The target was a GST N-terminal domain-containing protein from Prymnesiophyceae, whose residues carry no prefix: MSSLTVPPITLYTHTACPFAQRVAIALEATGLPFSKVEVNLYGRGGFDKSQLRRVESDGGLRPKGYIPVMAIGDEVIRESSTCVERVAALSATAPGAVSLEPEDPQLARELIRLCDTLPKAPQSAALDQLLRKADAVLAARGEAGYLAGSAFSVADACLLPFLQRVDLPTDAAALRGYLARAHAMPAFSRTVVDSWWWWW

The starting antibody Fv had heavy (H:) and light (L:) chains, each numbered sequentially: VH: QVQLQQSGAEVKKPGSSVKVSCKASGGKYIVKGLSWVRQAPGQGLEWMGGIRFDLGTPNYAQKFQGRVTITADESTSTAYMELSSLRSEDTAVYYCAQYLPLVPAFQYWGKGTLVTVSS VL: SYVLTQPPSASGTPGQRVAISCSGSNSNTDIFGVHWYQQLPGAAPKLLIYSDDERSSGVPDRFSGSNSGTSASLAISRLQSEDEADYYCAAWDLSLKSWVFGGGTKVTVL

This is the structural model for those sequences.
Amino acid sequence: MSSLTVPPITLYTHTACPFAQRVAIALEATGLPFSKVEVNLYGRGGFDKSQLRRVESDGGLRPKGYIPVMAIGDEVIRESSTCVERVAALSATAPGAVSLEPEDPQLARELIRLCDTLPKAPQSAALDQLLRKADAVLAARGEAGYLAGSAFSVADACLLPFLQRVDLPTDAAALRGYLARAHAMPAFSRTVVDSWWWWW
Amino acid sequence: QVQLQQSGAEVKKPGSSVKVSCKASGGKYIVKGLSWVRQAPGQGLEWMGGIRFDLGTPNYAQKFQGRVTITADESTSTAYMELSSLRSEDTAVYYCAQYLPLVPAFQYWGKGTLVTVSS
Amino acid sequence: SYVLTQPPSASGTPGQRVAISCSGSNSNTDIFGVHWYQQLPGAAPKLLIYSDDERSSGVPDRFSGSNSGTSASLAISRLQSEDEADYYCAAWDLSLKSWVFGGGTKVTVL
Repeated sequence: MSSLTVPPITLYTHTACPFAQRVAIALEATGLPFSKVEVNLYGRGGFDKSQLRRVESDGGLRPKGYIPVMAIGDEVIRESSTCVERVAALSATAPGAVSLEPEDPQLARELIRLCDTLPKAPQSAALDQLLRKADAVLAARGEAGYLAGSAFSVADACLLPFLQRVDLPTDAAALRGYLARAHAMPAFSRTVVDSWWWWW
Repeated sequence: QVQLQQSGAEVKKPGSSVKVSCKASGGKYIVKGLSWVRQAPGQGLEWMGGIRFDLGTPNYAQKFQGRVTITADESTSTAYMELSSLRSEDTAVYYCAQYLPLVPAFQYWGKGTLVTVSS
Repeated sequence: SYVLTQPPSASGTPGQRVAISCSGSNSNTDIFGVHWYQQLPGAAPKLLIYSDDERSSGVPDRFSGSNSGTSASLAISRLQSEDEADYYCAAWDLSLKSWVFGGGTKVTVL
């Protein structure tokens, strides 16, 4: 049955990119098969930014050359949170895929929105607000909880790359415990760069 | 407000070693790492390497590989940079610096440690 | 090897606009963008612009950054005497796994 067949999924990514990592985590967590193409930002012999712009153009998009870009069959999608939503939608209809639907969709949207504003104000009150909110939510759920419920969801996929990268408040014990648990999860750990070169 | 407190100026002989410290304080966050940048008199900035406290593995610029050792003490939020086999061209101000939380740009800088190498 | 080239100097009178270029073989392909630092005489560097065009906290809006895809630029509008300093661009070199700084530009206010 063609409705039971998942189109090929290709993620155009870079190992260090937290936005692309969101999409990789979502794909890993759902169990949907995908291929990764590492975008070579600096040179010859690989997939470069000009080639990425051609992928965007072939998909009917105004070329920008920013990662992530996700192809599902002939469809080309960009913007990391949009890619994660599309993965979640695909997993809802794909046989054997794990759902990313949050138990608390309003909280998931709020956490993702706060996270999405961080690149414009990285040392601001917005970061502190996000970290305090995440810690409080996790403290209330106990040792087995996730950001938007009792199960891993789009909220976790979108926030983990950023929570991993930032310094955590010394008094945010639930958040630190959550991040330690996340490192034990294959869906997240397979996406983690085990090199500090992405963090200085 | 994060502050990076560096050890004091040093005068060294050629062939010796120097160890400069950098302590992060004043923040409400666990500092995850520091980098070292030096500047010879009248010259530009030169990245030497850095370390993440939680990983313990330093990364060194190729130029300094084999002469520089960067270590950290997470319990005191202190990083150390040791440069061995000193030469006169190692005379410089040595800065420690810390990234913004989400963007790898050096927002916080120590005041610098002058190391003078002379006979 | 990845090299960032800046003019060694630039000058202007108070009120003028001064622009400083930063060019390299792949400067616009780095996912972190180009950062700009100001260094006043005798002081540590100070972050002005990060990720091509974002101003650091407390930096006046007369400082702006841009990246055309082949060259990054720092512009100082309404030049003031306190802007006399050295200015450095920086980018991450993925192959060297190292920060690379430009050679610096000395801005003189006439």

All structures and binding outcomes here were computed predictions, not experimental measurements.

The first variant, H:F106M with L:D30N and L:D93P, likely made the binder neither tighter nor looser. These CDR-H3, CDR-L1 and CDR-L3 positions had no stable contact with the target before or afterwards, although the pose moved. The starting sequence remained the working design.

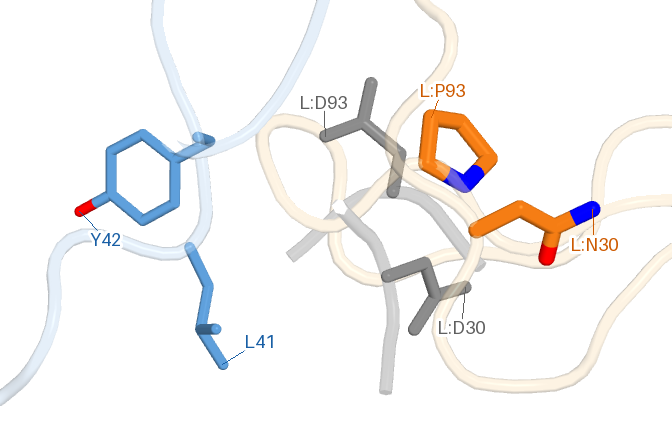
L:D30N and L:D93P near Leu41 and Tyr42, with old side chains in gray, new ones in orange and target residues in blue. Dashes in these pictures mark polar contacts in a single prediction; the text goes by what most predictions agree on, which may be fewer bonds.

With H:L102K and L:D93Y, predicted recognition of the target deteriorated. In CDR-H3, H:Leu102 had rested against Leu118, Phe162 and Val166, while L:Asp93 had lain idle. The variant had no reliable pose and was dropped. A charge in that hydrophobic patch was a plausible cause, though it was not tested alone.

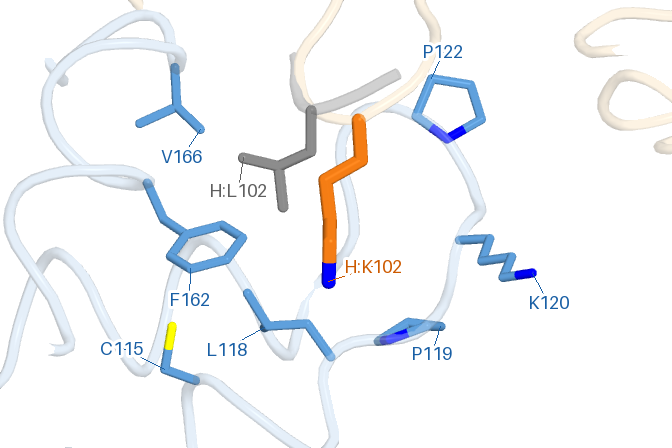
H:L102K beside Leu118, Phe162 and Val166.

Following H:T57I and L:I31L, computed affinity increased. In CDR-H2, H:Ile57 brushed Asp194 and Trp196, where threonine had made no lasting contact. In CDR-L1, L:Ile31 had lain against Ala16 and Cys17, whereas leucine met Trp198. Both changes thus brought aliphatic groups to the target's tryptophan-rich C-terminal tail, which may have explained the gain, and both entered the working design.

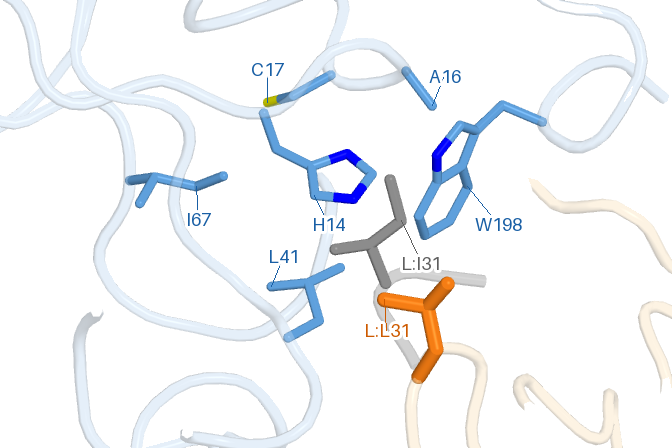
L:I31L with Ala16, Cys17 and Trp198.

Introduced into the working design, H:G33V, H:P104G and L:F32L produced a predicted gain in binding and were retained. Position H:33 stayed out of contact, H:104 gave up proline's packing against Trp200, and L:Leu32 grazed Tyr42 and Trp200, which phenylalanine had not engaged. As the pose moved, H:Arg52 settled against Trp196, and H:Lys32 and L:Tyr50 gained hydrogen bonds to the backbones of Val166 and Lys120, respectively. The benefit may therefore have been indirect.

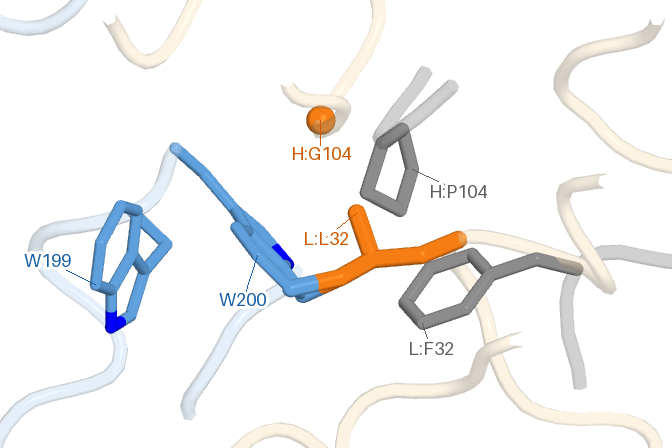
L:F32L and H:P104G near Trp199 and Trp200.

Introducing H:K28R, H:P101D and L:D30A sharply lowered predicted binding, and the variant was discarded. H:Lys28 had formed main-chain hydrogen bonds with Thr170 while lying near the like-charged Arg132, H:Pro101 had packed against Arg165 and Val166, and L:Asp30 had only skimmed Tyr42. No dependable pose remained. Arginine preserved the possible repulsion and aspartate replaced a rigid nonpolar ring, so either could have contributed.

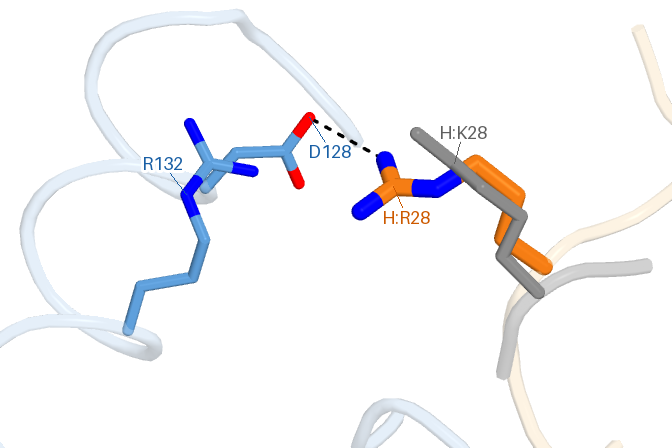
H:K28R near Asp128 and Arg132.

L:T29Y, L:D30I and L:L94W likely left the binder about as tight as the working design, and were not adopted. Position L:29 remained unengaged, L:30 lost its faint contact with Tyr42, and L:Trp94 in CDR-L3 lay against Tyr42 as leucine had. The larger ring apparently added little.

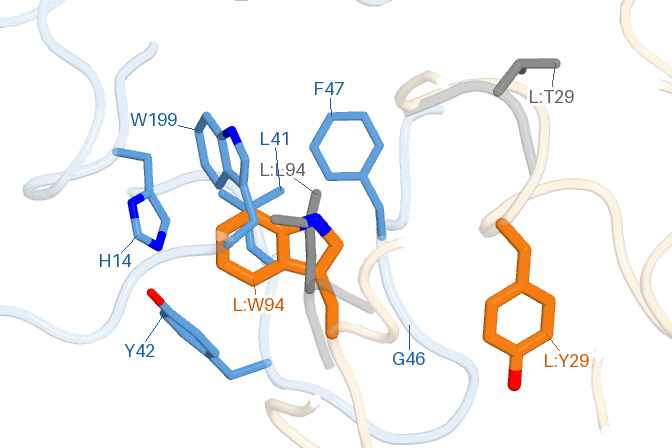
L:L94W and L:T29Y near Leu41 and Tyr42, with the earlier binder superposed on the new pose.

When H:Y29G, L:L31I and L:L94N were made, modelled recognition deteriorated severely and the variant was rejected. In CDR-H1, H:Tyr29 had hydrogen-bonded to Asp128 and covered Asp167, Leu168 and Pro169. L:Leu31 had lightly touched Leu41, and L:Leu94 had packed against Tyr42. No convincing pose emerged, perhaps because glycine and asparagine stripped nonpolar surface from separate parts of the interface.

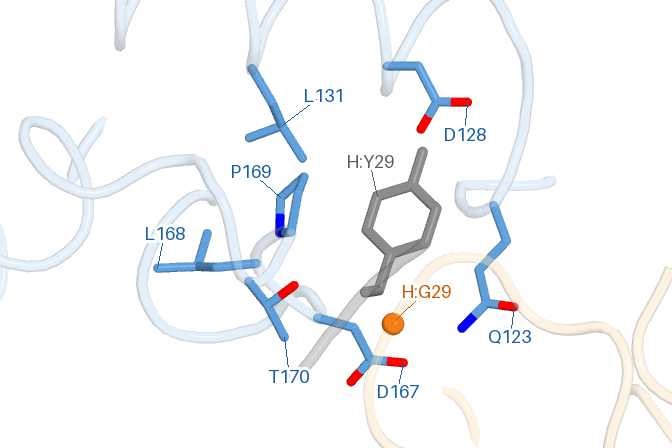
H:Y29G with Asp128, Asp167, Leu168 and Pro169.

Predicted affinity decreased following H:N59S and L:L32N, which were set aside. Serine lost the marginal contact of H:Asn59 with Trp198, while L:Asn32 grazed Tyr42 and Trp197 instead of Tyr42 and Trp200. In the altered pose, H:Tyr99 reached Trp198 and H:Leu102 formed a main-chain hydrogen bond with Arg165, but L:Tyr50 lost its hold on Lys120 and Pro122. A polar amide may have suited the aromatic surroundings less well than leucine.

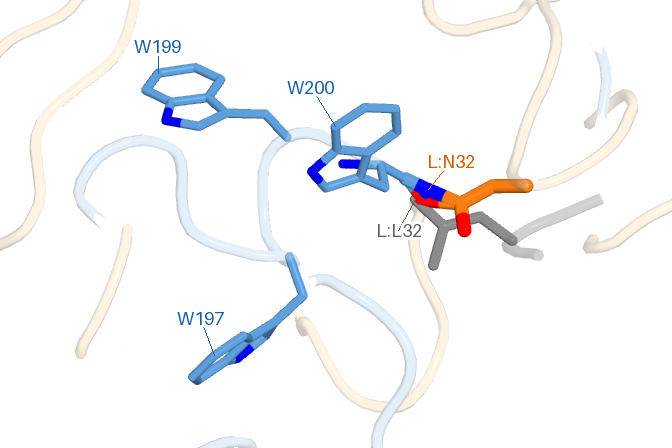
L:L32N near Trp197, Trp199 and Trp200.

Applied together, H:Y29L, H:K32L and H:Q107Y produced a computed gain in binding and joined the working design. H:Leu29 relinquished the Asp128 hydrogen bond and the Leu168 contact but still covered Asp167 and Pro169. H:Leu32 traded lysine's hydrogen bonds to the Leu163, Gln164 and Val166 backbone, and its Val166 packing, for packing against Arg165; its main-chain bond to Asp167 survived. In CDR-H3, H:Tyr107 lay against Pro122, which glutamine had merely brushed.

The pose also moved. H:Val33 and H:Tyr99 closed on Trp196, the tyrosine bonding to its backbone, while H:Arg52 left Trp196 and L:Trp92 left Trp199. The new packing seemingly outweighed the lost polar contacts, although no single change could be credited.

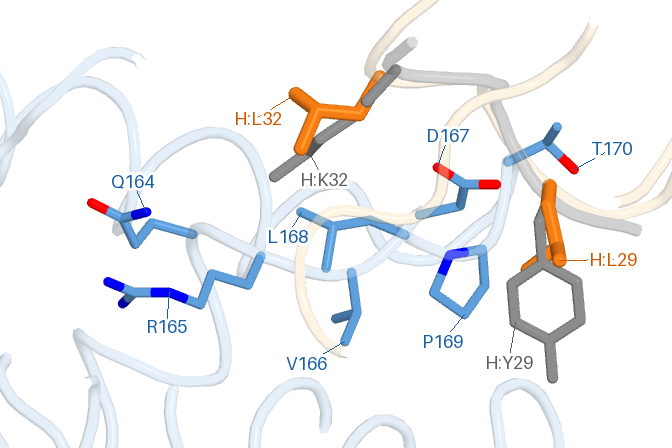
H:Y29L and H:K32L along the stretch from Gln164 to Thr170.

Introducing H:L29K, L:L32Y and L:G33D greatly lowered expected binding, and none was kept. H:Leu29 had packed against Asp167 and Pro169, and L:Leu32 against Leu41 and Tyr42, while L:Gly33 had no persistent contact. Without a credible pose, the effects of the new charges could not be separated from that of the bulkier tyrosine.

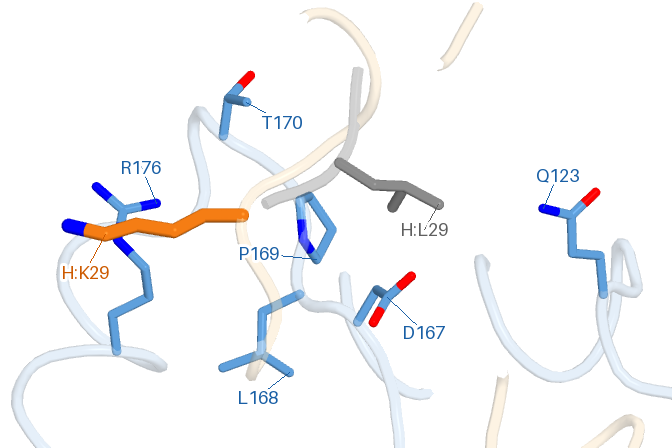
H:L29K near Asp167 and Pro169, with the variant superposed on the earlier pose.

L:Y50N and L:S51K likely made the binder much looser, so the working design stood. The framework residue L:Tyr50 had bonded to the Lys120 backbone and packed against Ala121 and Pro122, while L:Ser51 in CDR-L2 had skimmed Lys120 and Trp200. Neither replacement engaged the target. The pose moved, parting H:Arg52 from Gln164, and H:Asn59 and H:Tyr99 from the Trp196 side chain and backbone, respectively. Asparagine was probably too short to replace tyrosine, and lysine may have been repelled by Lys120.

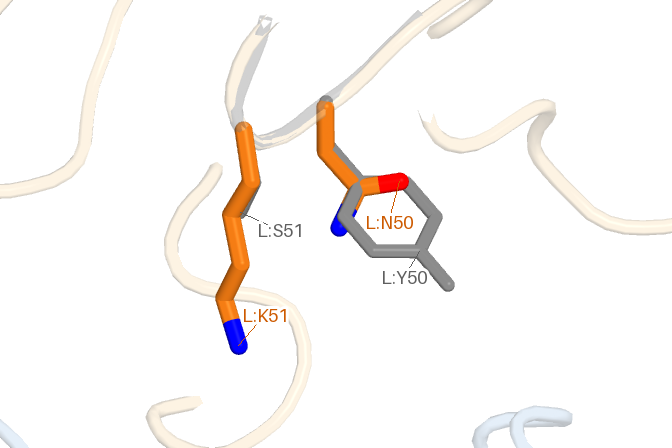
L:Y50N and L:S51K, with the earlier binder superposed on the new pose and no target residue near enough to draw.

With H:L34W, H:L100I and H:G104F, predicted recognition deteriorated markedly, and the variant was abandoned. H:Trp34 lost leucine's light contact with Trp196, H:Ile100 preserved packing against Pro122, and H:Phe104 lay against Trp198, which glycine had only grazed. Although L:Trp99 gained Trp200, the displaced pose cost H:Lys28 a bond to Thr170, H:Leu32 its contact with Arg165 and H:Val33 its contact with Trp196. The added bulk may have dislodged CDR-H1.

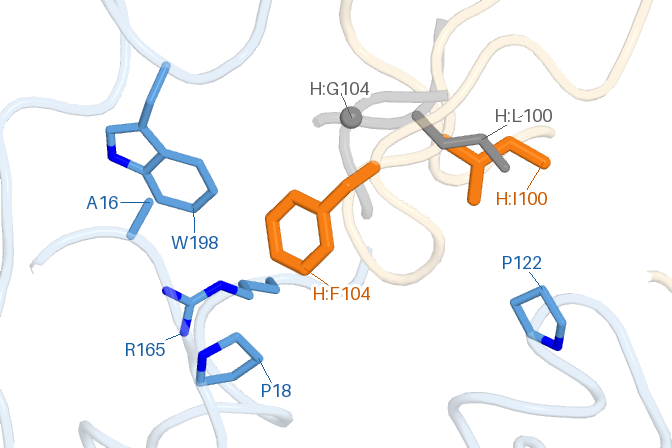
H:L100I and H:G104F near Pro122 and Trp198, with the earlier binder superposed on the new pose.

Following H:P58N, L:D30I and L:W92L, modelled affinity decreased steeply, and the changes were not retained. H:Asn58 brushed Trp200 where proline had been idle. L:Ile30 met Phe47, forfeiting the packing and main-chain bond that aspartate had by then established with Tyr42. L:Leu92 kept tryptophan's contact with Trp197 but not Trp196. In the new pose L:Lys97 reached Trp196, but H:Val33 and H:Tyr99 left it, the latter for Trp199 and Trp200. L:D30I had been tolerated in an earlier background, so the smaller L:92 side chain was a plausible, unproven, cause.

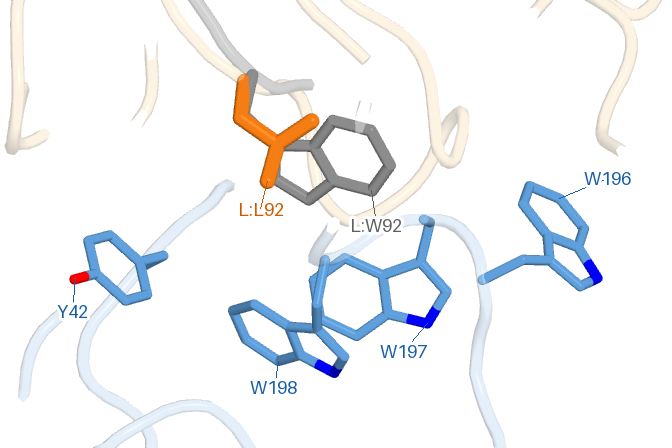
L:W92L with Tyr42, Trp196, Trp197 and Trp198.

Introduced into the working design, H:L29K, H:V33G and L:G33D produced a large predicted loss in binding and were discarded. They removed the leucine covering Asp167 and Pro169 and the valine against Trp196, and charged the unengaged L:33 position. No trustworthy pose resulted. H:L29K and L:G33D had now twice appeared together in a greatly weakened prediction, casting suspicion on the pair without distinguishing them.

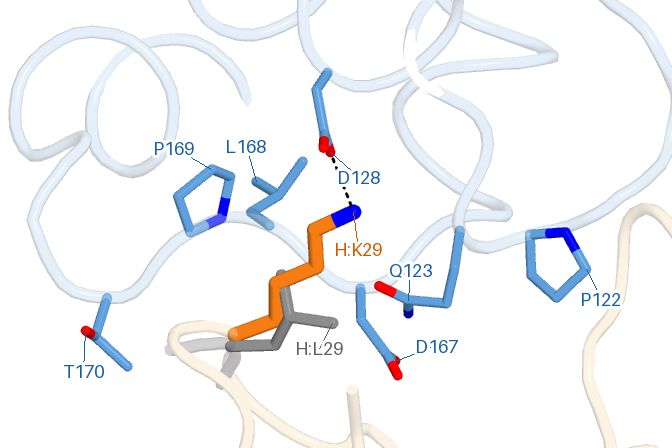
H:L29K near Asp167, Leu168 and Pro169.

The best design overall carried H:Y29L, H:K32L, H:G33V, H:T57I, H:P104G, H:Q107Y, L:I31L and L:F32L. It was predicted to bind far better than the starting design, through a confidently modelled interface: VH: QVQLQQSGAEVKKPGSSVKVSCKASGGKLIVLVLSWVRQAPGQGLEWMGGIRFDLGIPNYAQKFQGRVTITADESTSTAYMELSSLRSEDTAVYYCAQYLPLVGAFYYWGKGTLVTVSS VL: SYVLTQPPSASGTPGQRVAISCSGSNSNTDLLGVHWYQQLPGAAPKLLIYSDDERSSGVPDRFSGSNSGTSASLAISRLQSEDEADYYCAAWDLSLKSWVFGGGTKVTVL

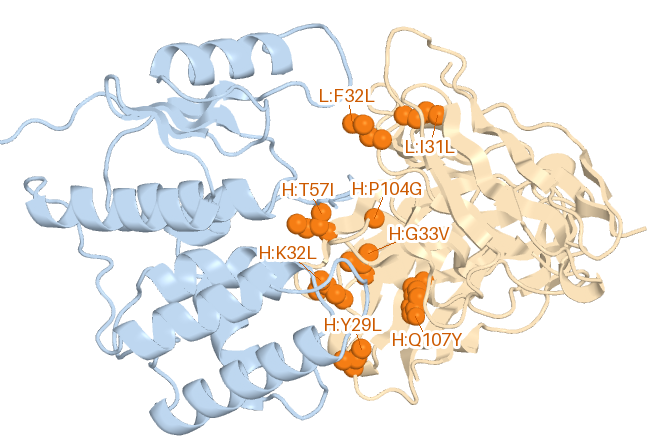
The final complex, with the target in pale blue, the binder in pale orange and side chains differing from the start as orange spheres.

Taken together, the predictions favored nonpolar packing on target loops, secured by hydrogen bonds to the target's backbone. Along Phe162 to Thr170, they favored main-chain pairing through H:28, H:30 and H:32, leucines at H:29, H:32 and H:102, and proline at H:101, with H:Arg52 bonding to Gln164 and H:Gln98 to Asp167. Trp196 was best enclosed by H:Val33 and the aromatic H:Trp47, H:Tyr99 and L:Trp92. Pro122 suited the rings of L:Tyr50 and H:Tyr107 alongside aliphatic H:Leu100 and H:Val103, while Tyr42 suited leucine at L:32 and a hydrophobic residue at L:94.

The predictions disfavored variants that placed charges at H:29, H:101, H:102, L:33 or L:51, shrank H:29, H:33, L:50 or L:92 to glycine or a much smaller side chain, put asparagine at L:32 or L:94, or added bulk at H:34 and H:104. Because every variant combined several changes, these preferences remained inferences about the individual positions.